# Nanobody design against an archaeal nucleotidyltransferase domain-containing protein

Target sequence: MSEKIKEVILDTARKYNVEVEKIILFGSRAKGDHKKGSDWDIMVVTKNEIRNEDEDKFWMEIDKKLVELGIIPELIVVPKEIFEKHKRPAYVFYYAEKEGTVLYQD

Starting nanobody: EVQLVESGGGLVQPGGSLRLSCVGSGRGVNNYFFGWYRQAPGQEPEFLARISRRSDTLYADSVKGRFTISRDLAKSTVYLQMDYLKPEDTAVYYCNAQDRRWGDEAWGQGTQVTVSS

In silico complex, binder last:
Amino acid sequence: MSEKIKEVILDTARKYNVEVEKIILFGSRAKGDHKKGSDWDIMVVTKNEIRNEDEDKFWMEIDKKLVELGIIPELIVVPKEIFEKHKRPAYVFYYAEKEGTVLYQD
Amino acid sequence: EVQLVESGGGLVQPGGSLRLSCVGSGRGVNNYFFGWYRQAPGQEPEFLARISRRSDTLYADSVKGRFTISRDLAKSTVYLQMDYLKPEDTAVYYCNAQDRRWGDEAWGQGTQVTVSS
């Protein structure tokens, strides 16, 4: 399953000319909240900001393809600059890096 | 902090229609992606539909063609129009909102939909 998640994200990134820095799989317990129908928290760290006209489409296409695989993802897409600047305990990025499993690193 | 309140559930005959509403409040709520889920007793929760900030939509195959998600940004409200309802659509329906970049997430309390003769 993790390999399929990686493939979906990287294939979609190629379609939208998005450069992926890292893909992190992390558990819902890292957030401490109740999640309806999902325990697949996925963070996509991109090298640069995604083009404004493509942002939502990129996110939604990954979401759609993962749902088609039987996964109900909680997907976060964040550029590297924001991810690195906000790797602190107040932000989800800290917990994703600390507790997550890296599926892909460029 | 975003908060969500669902409404519009109830009892309906097979073949009937219902329109669920999810009213969002809080800073930046209109920038969130919204989704609908349902859970019947003894079942795993099921994803139904999602709508982006720019109203791009996604549907689960189980409801495609029967359910329609939409949003009214002026009212900070997301709707689920449910047509041709069947007994197997009986469940508690939940609204979900997520910030795609920062990961903030909110769930509503749920609204019961019962499809029965």

The site on the target combines a helical face, with Trp59 and Met60 among the acidic Glu55, Asp56 and Asp63, a strand running through Glu74 to Val77, and a patch formed by Ile82, His86, Tyr91 and Phe93. Numbering is sequential along each chain, not an antibody scheme. Every structure and binding outcome here is computed, not measured.

## Trial 1

Glutamate in place of Gly103 is predicted to be severely damaging. This CDR3 glycine only grazes target Ile76, and the variant has no reliable binding pose. The loop may need glycine's small size or flexibility.

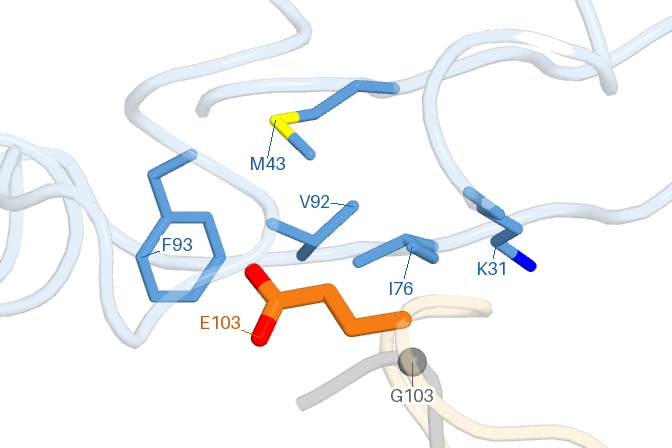
Glutamate (orange) in place of Gly103 (gray), overlaid on the earlier pose, near target Ile76, Val92 and Phe93 (blue). Throughout, dashed lines are the polar contacts of just the one model drawn; the description keeps to bonds found in a majority of the models.

## Trial 2

Leucine in place of Arg53, with glycine in place of Asp56, is predicted to be severely damaging. No convincing complex emerges. Losing this CDR2 arginine's salt bridges to target Glu55 and Asp56 plausibly outweighs removing the repulsion between the two chains' Asp56 residues.

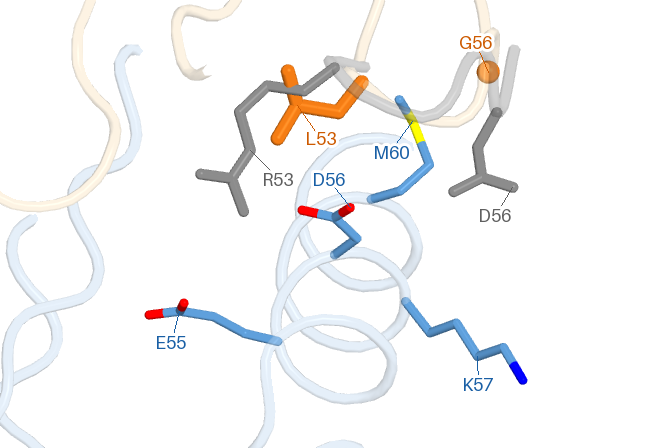
Leucine and glycine in place of Arg53 and Asp56, with target Glu55, Asp56 and Met60.

## Trial 3

Tyrosines in place of Phe33, Arg54 and Trp102, with glycine in place of Ser52, are predicted to be damaging. Tyr33 gains a hydrogen bond to target Asp56 but leaves Met60, Tyr54 gives up the salt bridge to that aspartate, and Tyr102 misses target His86. Gly52 scarcely reaches the target. Any of these losses could contribute.

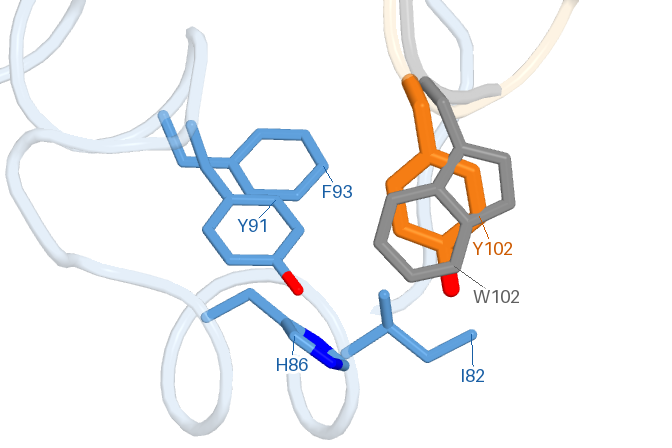
Tyrosine in place of Trp102, with target Ile82, His86, Tyr91 and Phe93.

## Trial 4

Isoleucine in place of Arg100 is predicted to be advantageous, and the variant becomes the incumbent. This CDR3 position trades its salt bridge with target Glu55 for packing, while keeping contact with Trp59 and a backbone hydrogen bond to Val77. Nanobody Gln98 now also meets target Trp59. A shorter, uncharged side chain seems to fit better here.

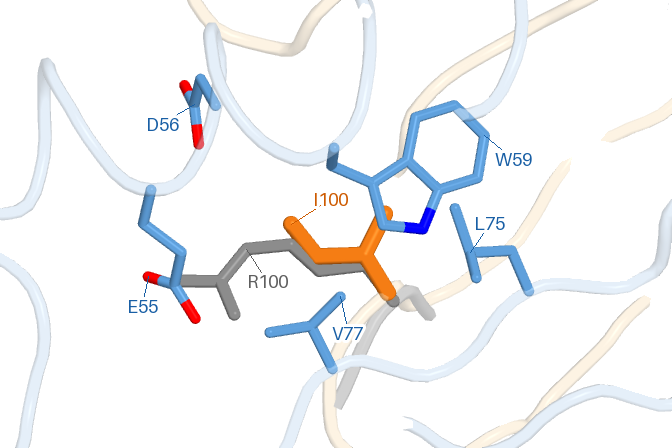
Isoleucine in place of Arg100, with target Glu55, Trp59 and Val77.

## Trial 5

Four substitutions together are predicted to be advantageous: phenylalanine in place of Leu58, isoleucine in place of Gln98, serine in place of Arg101 and arginine in place of Glu105. All pass into the incumbent.

Phe58 spreads over target Met60, Asp63 and Lys64, where leucine reached only Lys64. Ile98 stays against target Trp59. Ser101 exchanges salt bridges and packing for a hydrogen bond to target Glu55. Arg105 replaces repulsion from target Glu74 with salt bridges to it and Asp41. Broader packing and better charge matching probably help, though no substitution is isolated.

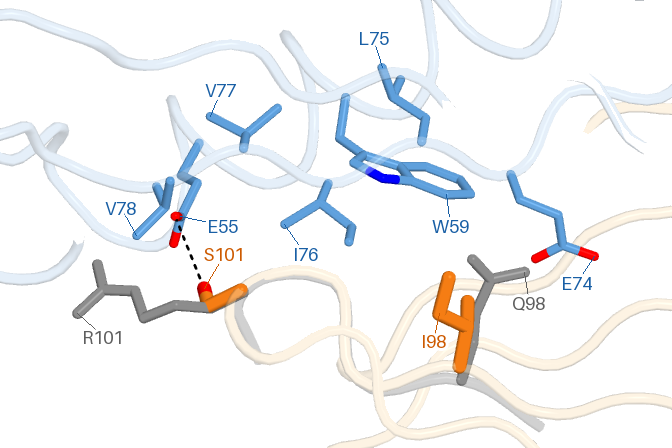
Serine and isoleucine in place of Arg101 and Gln98, with target Glu55, Trp59 and Glu74.

## Trial 6

Asparagine in place of nanobody Asp56 is predicted to be tolerated, with no clear gain, so the incumbent stays. Both residues merely brush target Met60, suggesting that this charge matters little here.

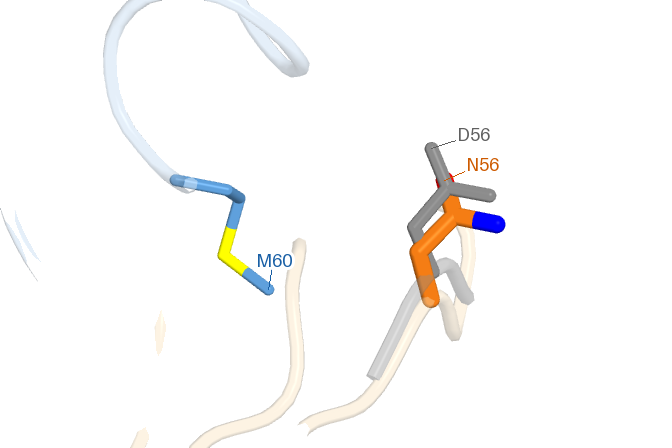
Asparagine in place of Asp56, beside target Met60.

## Trial 7

Isoleucine in place of Ser52, glutamate in place of Asp56, arginine in place of Asn96 and glycine in place of Ser101 are together predicted to be severely damaging. The pose becomes uncertain. Crowding at target Met60 or losing Ser101's hydrogen bond to target Glu55 could be responsible.

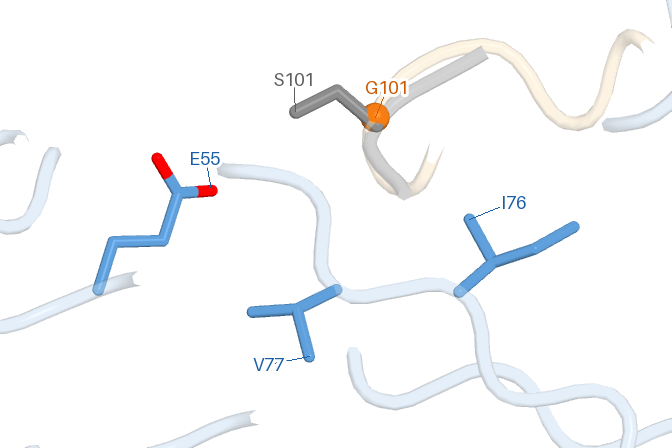
Glycine in place of Ser101, with target Glu55, Ile76 and Val77.

## Trial 8

Tyrosine in place of Phe33 is predicted to be damaging. The CDR1 ring still packs on target Asp56, Trp59 and Met60 and adds a hydrogen bond to the aspartate. However, Ser101 loses its bond to target Glu55 and Arg105 its bridge to target Glu74. The hydroxyl may shift the nanobody at a cost that new framework contacts do not repay.

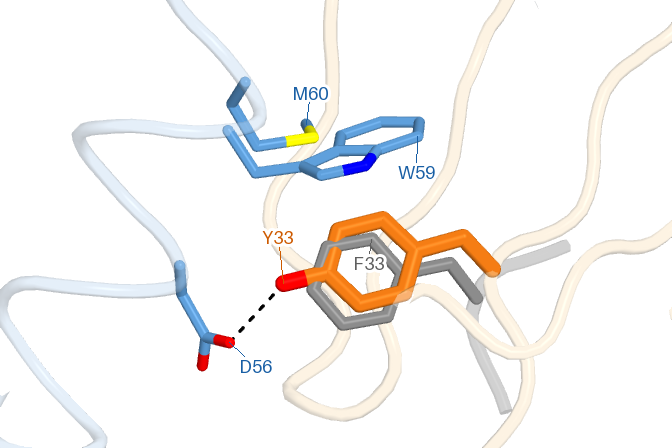
Tyrosine in place of Phe33, with target Asp56, Trp59 and Met60.

## Trial 9

With isoleucine in place of Ser52, histidine in place of Arg54, methionine in place of Asp56 and serine in place of Trp102, the effect is predicted to be severely damaging. No dependable pose remains. The set removes both Arg54's salt bridge to target Asp56 and the large ring covering the target's aromatic patch, so the cause is ambiguous.

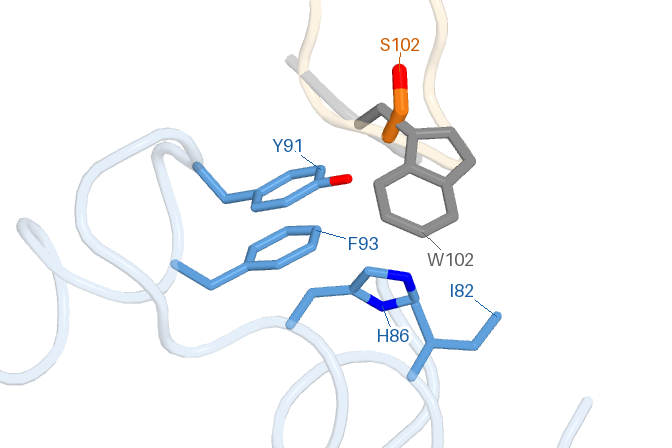
Serine in place of Trp102, with target Ile82, His86, Tyr91 and Phe93.

## Trial 10

Glutamate in place of Phe58, with leucine in place of Gly103, is predicted to be severely damaging. Glu58 keeps contact with target Met60 and Lys64 but leaves Asp63, which may repel it. Leu103 packs on target Ile76 and Val92, so a side chain can fit there, though perhaps with strain. Ser101's bond to target Glu55 disappears.

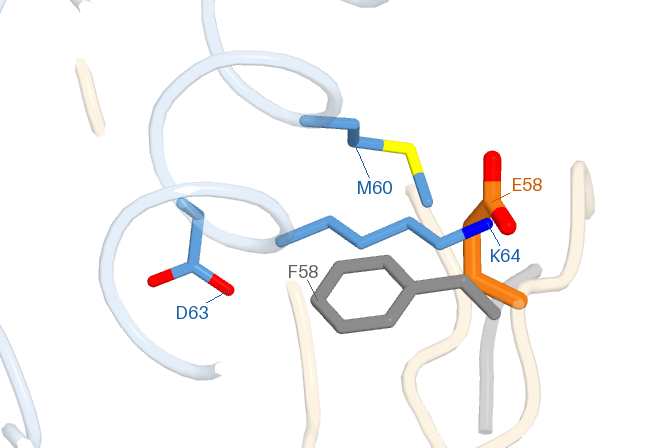
Glutamate in place of Phe58, with target Met60, Asp63 and Lys64.

## Trial 11

Glycine in place of Arg50, tyrosine in place of Arg53, arginine in place of Phe58 and leucine in place of Ile100 are jointly predicted to be severely damaging. The nanobody cannot be placed with confidence. A likely factor is the loss of both arginines' salt bridges, to target Glu55, Asp56 and Asp63.

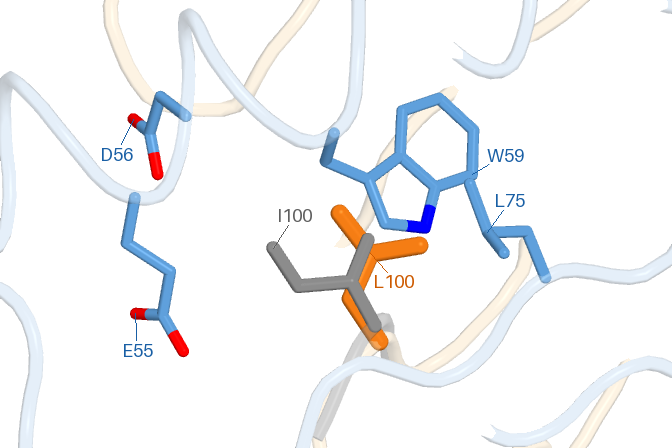
Leucine in place of Ile100, overlaid on the earlier pose, with target Glu55, Trp59 and Leu75.

## Trial 12

Leucine in place of Ser52 is predicted to be damaging. It touches target Asp56 as well as Met60, but nanobody Phe33 and Arg50 lose that methionine, and Ile98 loses target Trp59. The extra bulk appears to displace its neighbors from the helix.

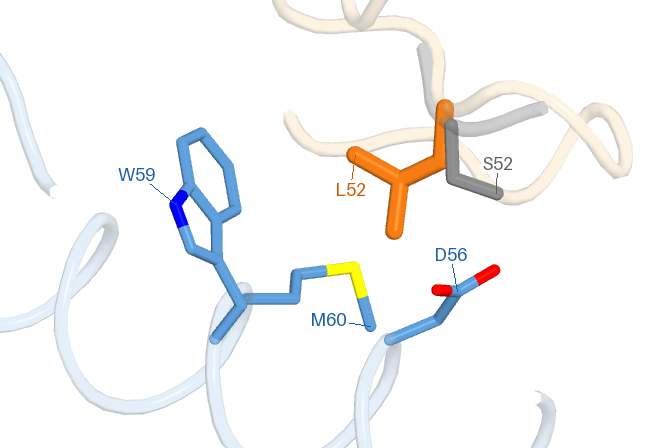
Leucine in place of Ser52, with target Asp56, Trp59 and Met60.

## Trial 13

Alanine in place of Thr57, serine in place of Asp99, tyrosine in place of Ser101 and glutamate in place of Arg105 are predicted to be severely damaging in combination. Positions 57 and 99 have little target contact either way. Tyr101 swaps the hydrogen bond to target Glu55 for packing on Pro79 and Ile82. Glu105 forfeits the salt bridges and again faces target Glu74, probably a major cost.

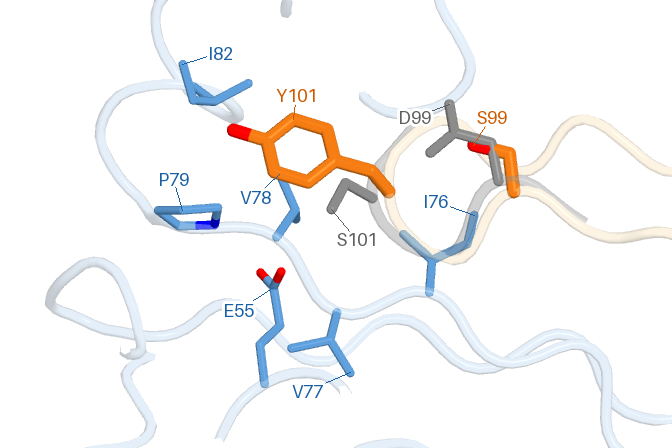
Tyrosine and serine in place of Ser101 and Asp99, with target Glu55, Pro79 and Ile82.

## Trial 14

Proline in place of Trp102 is predicted to be damaging. Tryptophan spans target Ile82, His86, Tyr91 and Phe93, while proline reaches only Phe93. Ser101 and Arg105 also lose polar contacts, suggesting that proline disturbs the loop besides covering less surface.

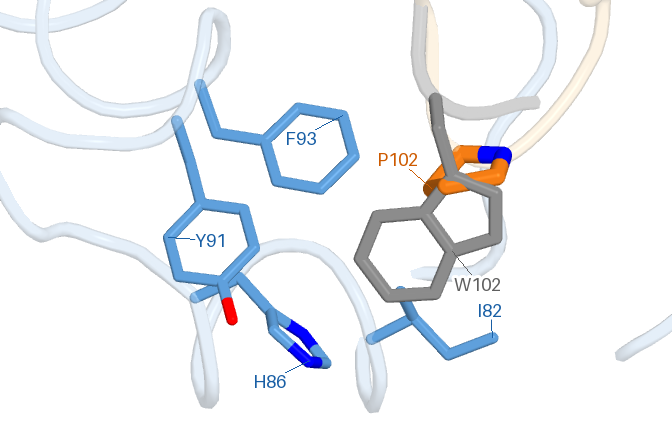
Proline in place of Trp102, with target Ile82, His86, Tyr91 and Phe93.

## Trial 15

Lysine in place of Arg54, with glutamine in place of Ile100, is predicted to be advantageous, and both join the incumbent. Gln100 packs on target Trp59 and Ile76, and hydrogen bonds to Trp59 and the backbone of Leu75 and Val77. Lys54 gives up the salt bridge to target Asp56 but forms backbone-mediated hydrogen bonds with it and Asn52.

Nanobody Ser52 and Arg53 also gain bonds to target Asp56. This richer network seems to outweigh Trp102's withdrawal from target Ile82 and Phe93, though the credit cannot be divided between the substitutions.

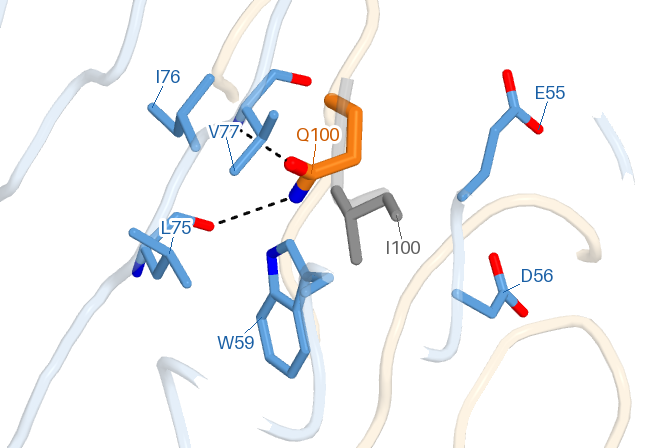
Glutamine in place of Ile100, with target Trp59, Leu75, Ile76 and Val77.

## Trial 16

Valine in place of Gly103 is predicted to be severely damaging. Glycine lies lightly against target Ile76, Val92 and Phe93, yet a hydrophobic replacement yields no trustworthy pose. As with glutamate, restricted space or backbone geometry may explain it.

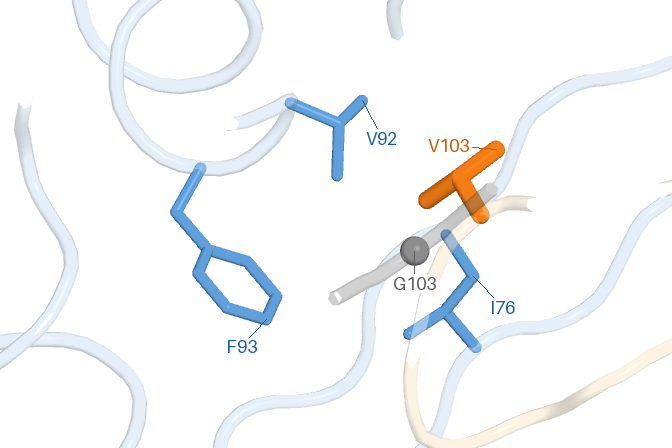
Valine in place of Gly103, with target Ile76, Val92 and Phe93.

## Trial 17

Glutamate in place of Lys54, with arginine in place of Gln100, is predicted to be severely damaging. Glu54 loses lysine's hydrogen bonds and puts a like charge beside target Asp56, which also loses bonds from nanobody Ser52 and Arg53. Arg100 forms salt bridges with target Glu55 and Asp56 but drops the bonds to Trp59 and Leu75, apparently a poor exchange.

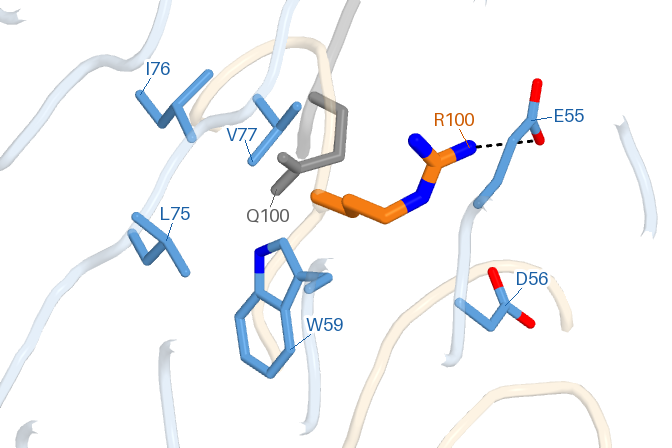
Arginine in place of Gln100, with target Glu55, Asp56, Trp59 and Val77.

## Trial 18

Lysine in place of Phe33, with tyrosine in place of Trp102, is predicted to be severely damaging. Lys33 keeps only target Trp59, Tyr102 keeps only target Tyr91, and Arg53 loses its bridge to target Asp56. Thinner packing at both positions is a plausible cause.

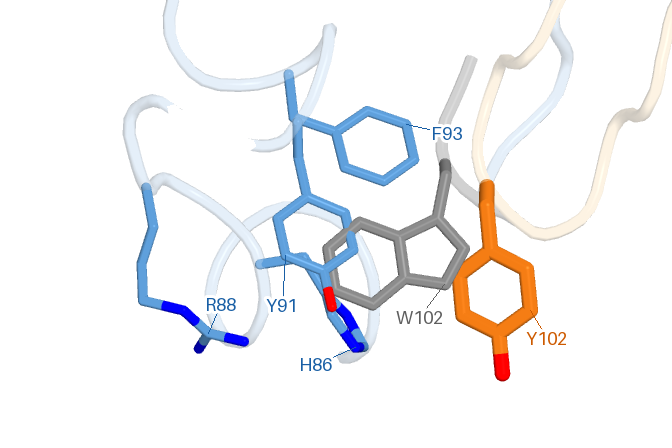
Tyrosine in place of Trp102, with target His86, Tyr91 and Phe93.

## Trial 19

Serine in place of Arg50, with alanine in place of Ser101, is predicted to be severely damaging. The complex has no well-defined pose. Ser101 now binds target His86 through a backbone hydrogen bond that alanine might preserve, so suspicion falls on losing Arg50's packing on target Trp59 and Met60 and its bridge to Asp63.

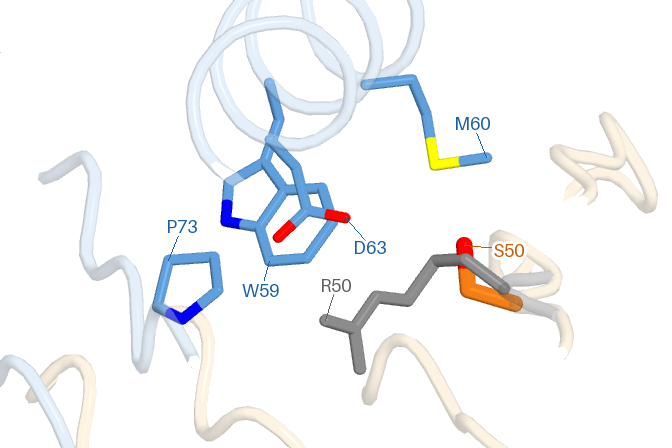
Serine in place of Arg50, overlaid on the earlier pose, with target Trp59, Met60 and Asp63.

## The resulting design

The best design is the incumbent from trial 15, carrying Lys54, Phe58, Ile98, Gln100, Ser101 and Arg105. It has a confidently modelled interface and is predicted to bind far better than the start.

Final nanobody: EVQLVESGGGLVQPGGSLRLSCVGSGRGVNNYFFGWYRQAPGQEPEFLARISRKSDTFYADSVKGRFTISRDLAKSTVYLQMDYLKPEDTAVYYCNAIDQSWGDRAWGQGTQVTVSS

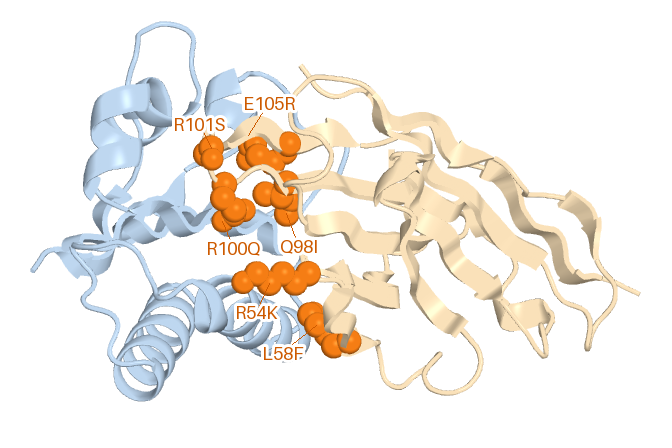
The final complex, with the target pale blue, the nanobody pale orange and the substituted side chains as orange spheres.

## What the target wants

On the target's Trp59 and Met60, the predictions favor nonpolar packing from nanobody Phe33, Phe58 and Ile98, with a small serine at 52. They favor positive residues at nanobody positions 50, 53, 54 and 105, facing the target's acidic Asp63, Glu55, Asp56, Asp41 and Glu74. Much of this evidence comes from combined substitutions.

In CDR3, the predictions favor an uncharged residue at 100, with glutamine bonding to target Trp59 and the adjacent strand in the best design. They also favor keeping tryptophan at 102 against the target's aromatic patch, and glycine at 103.

Single substitutions argue against tyrosine at 33, leucine at 52, proline at 102, and glutamate or valine at 103. Combined ones caution against glutamate at 54, 58 or 105 and against removing Arg50 or Arg53. A new contact is not expected to help if it costs the surrounding residues theirs.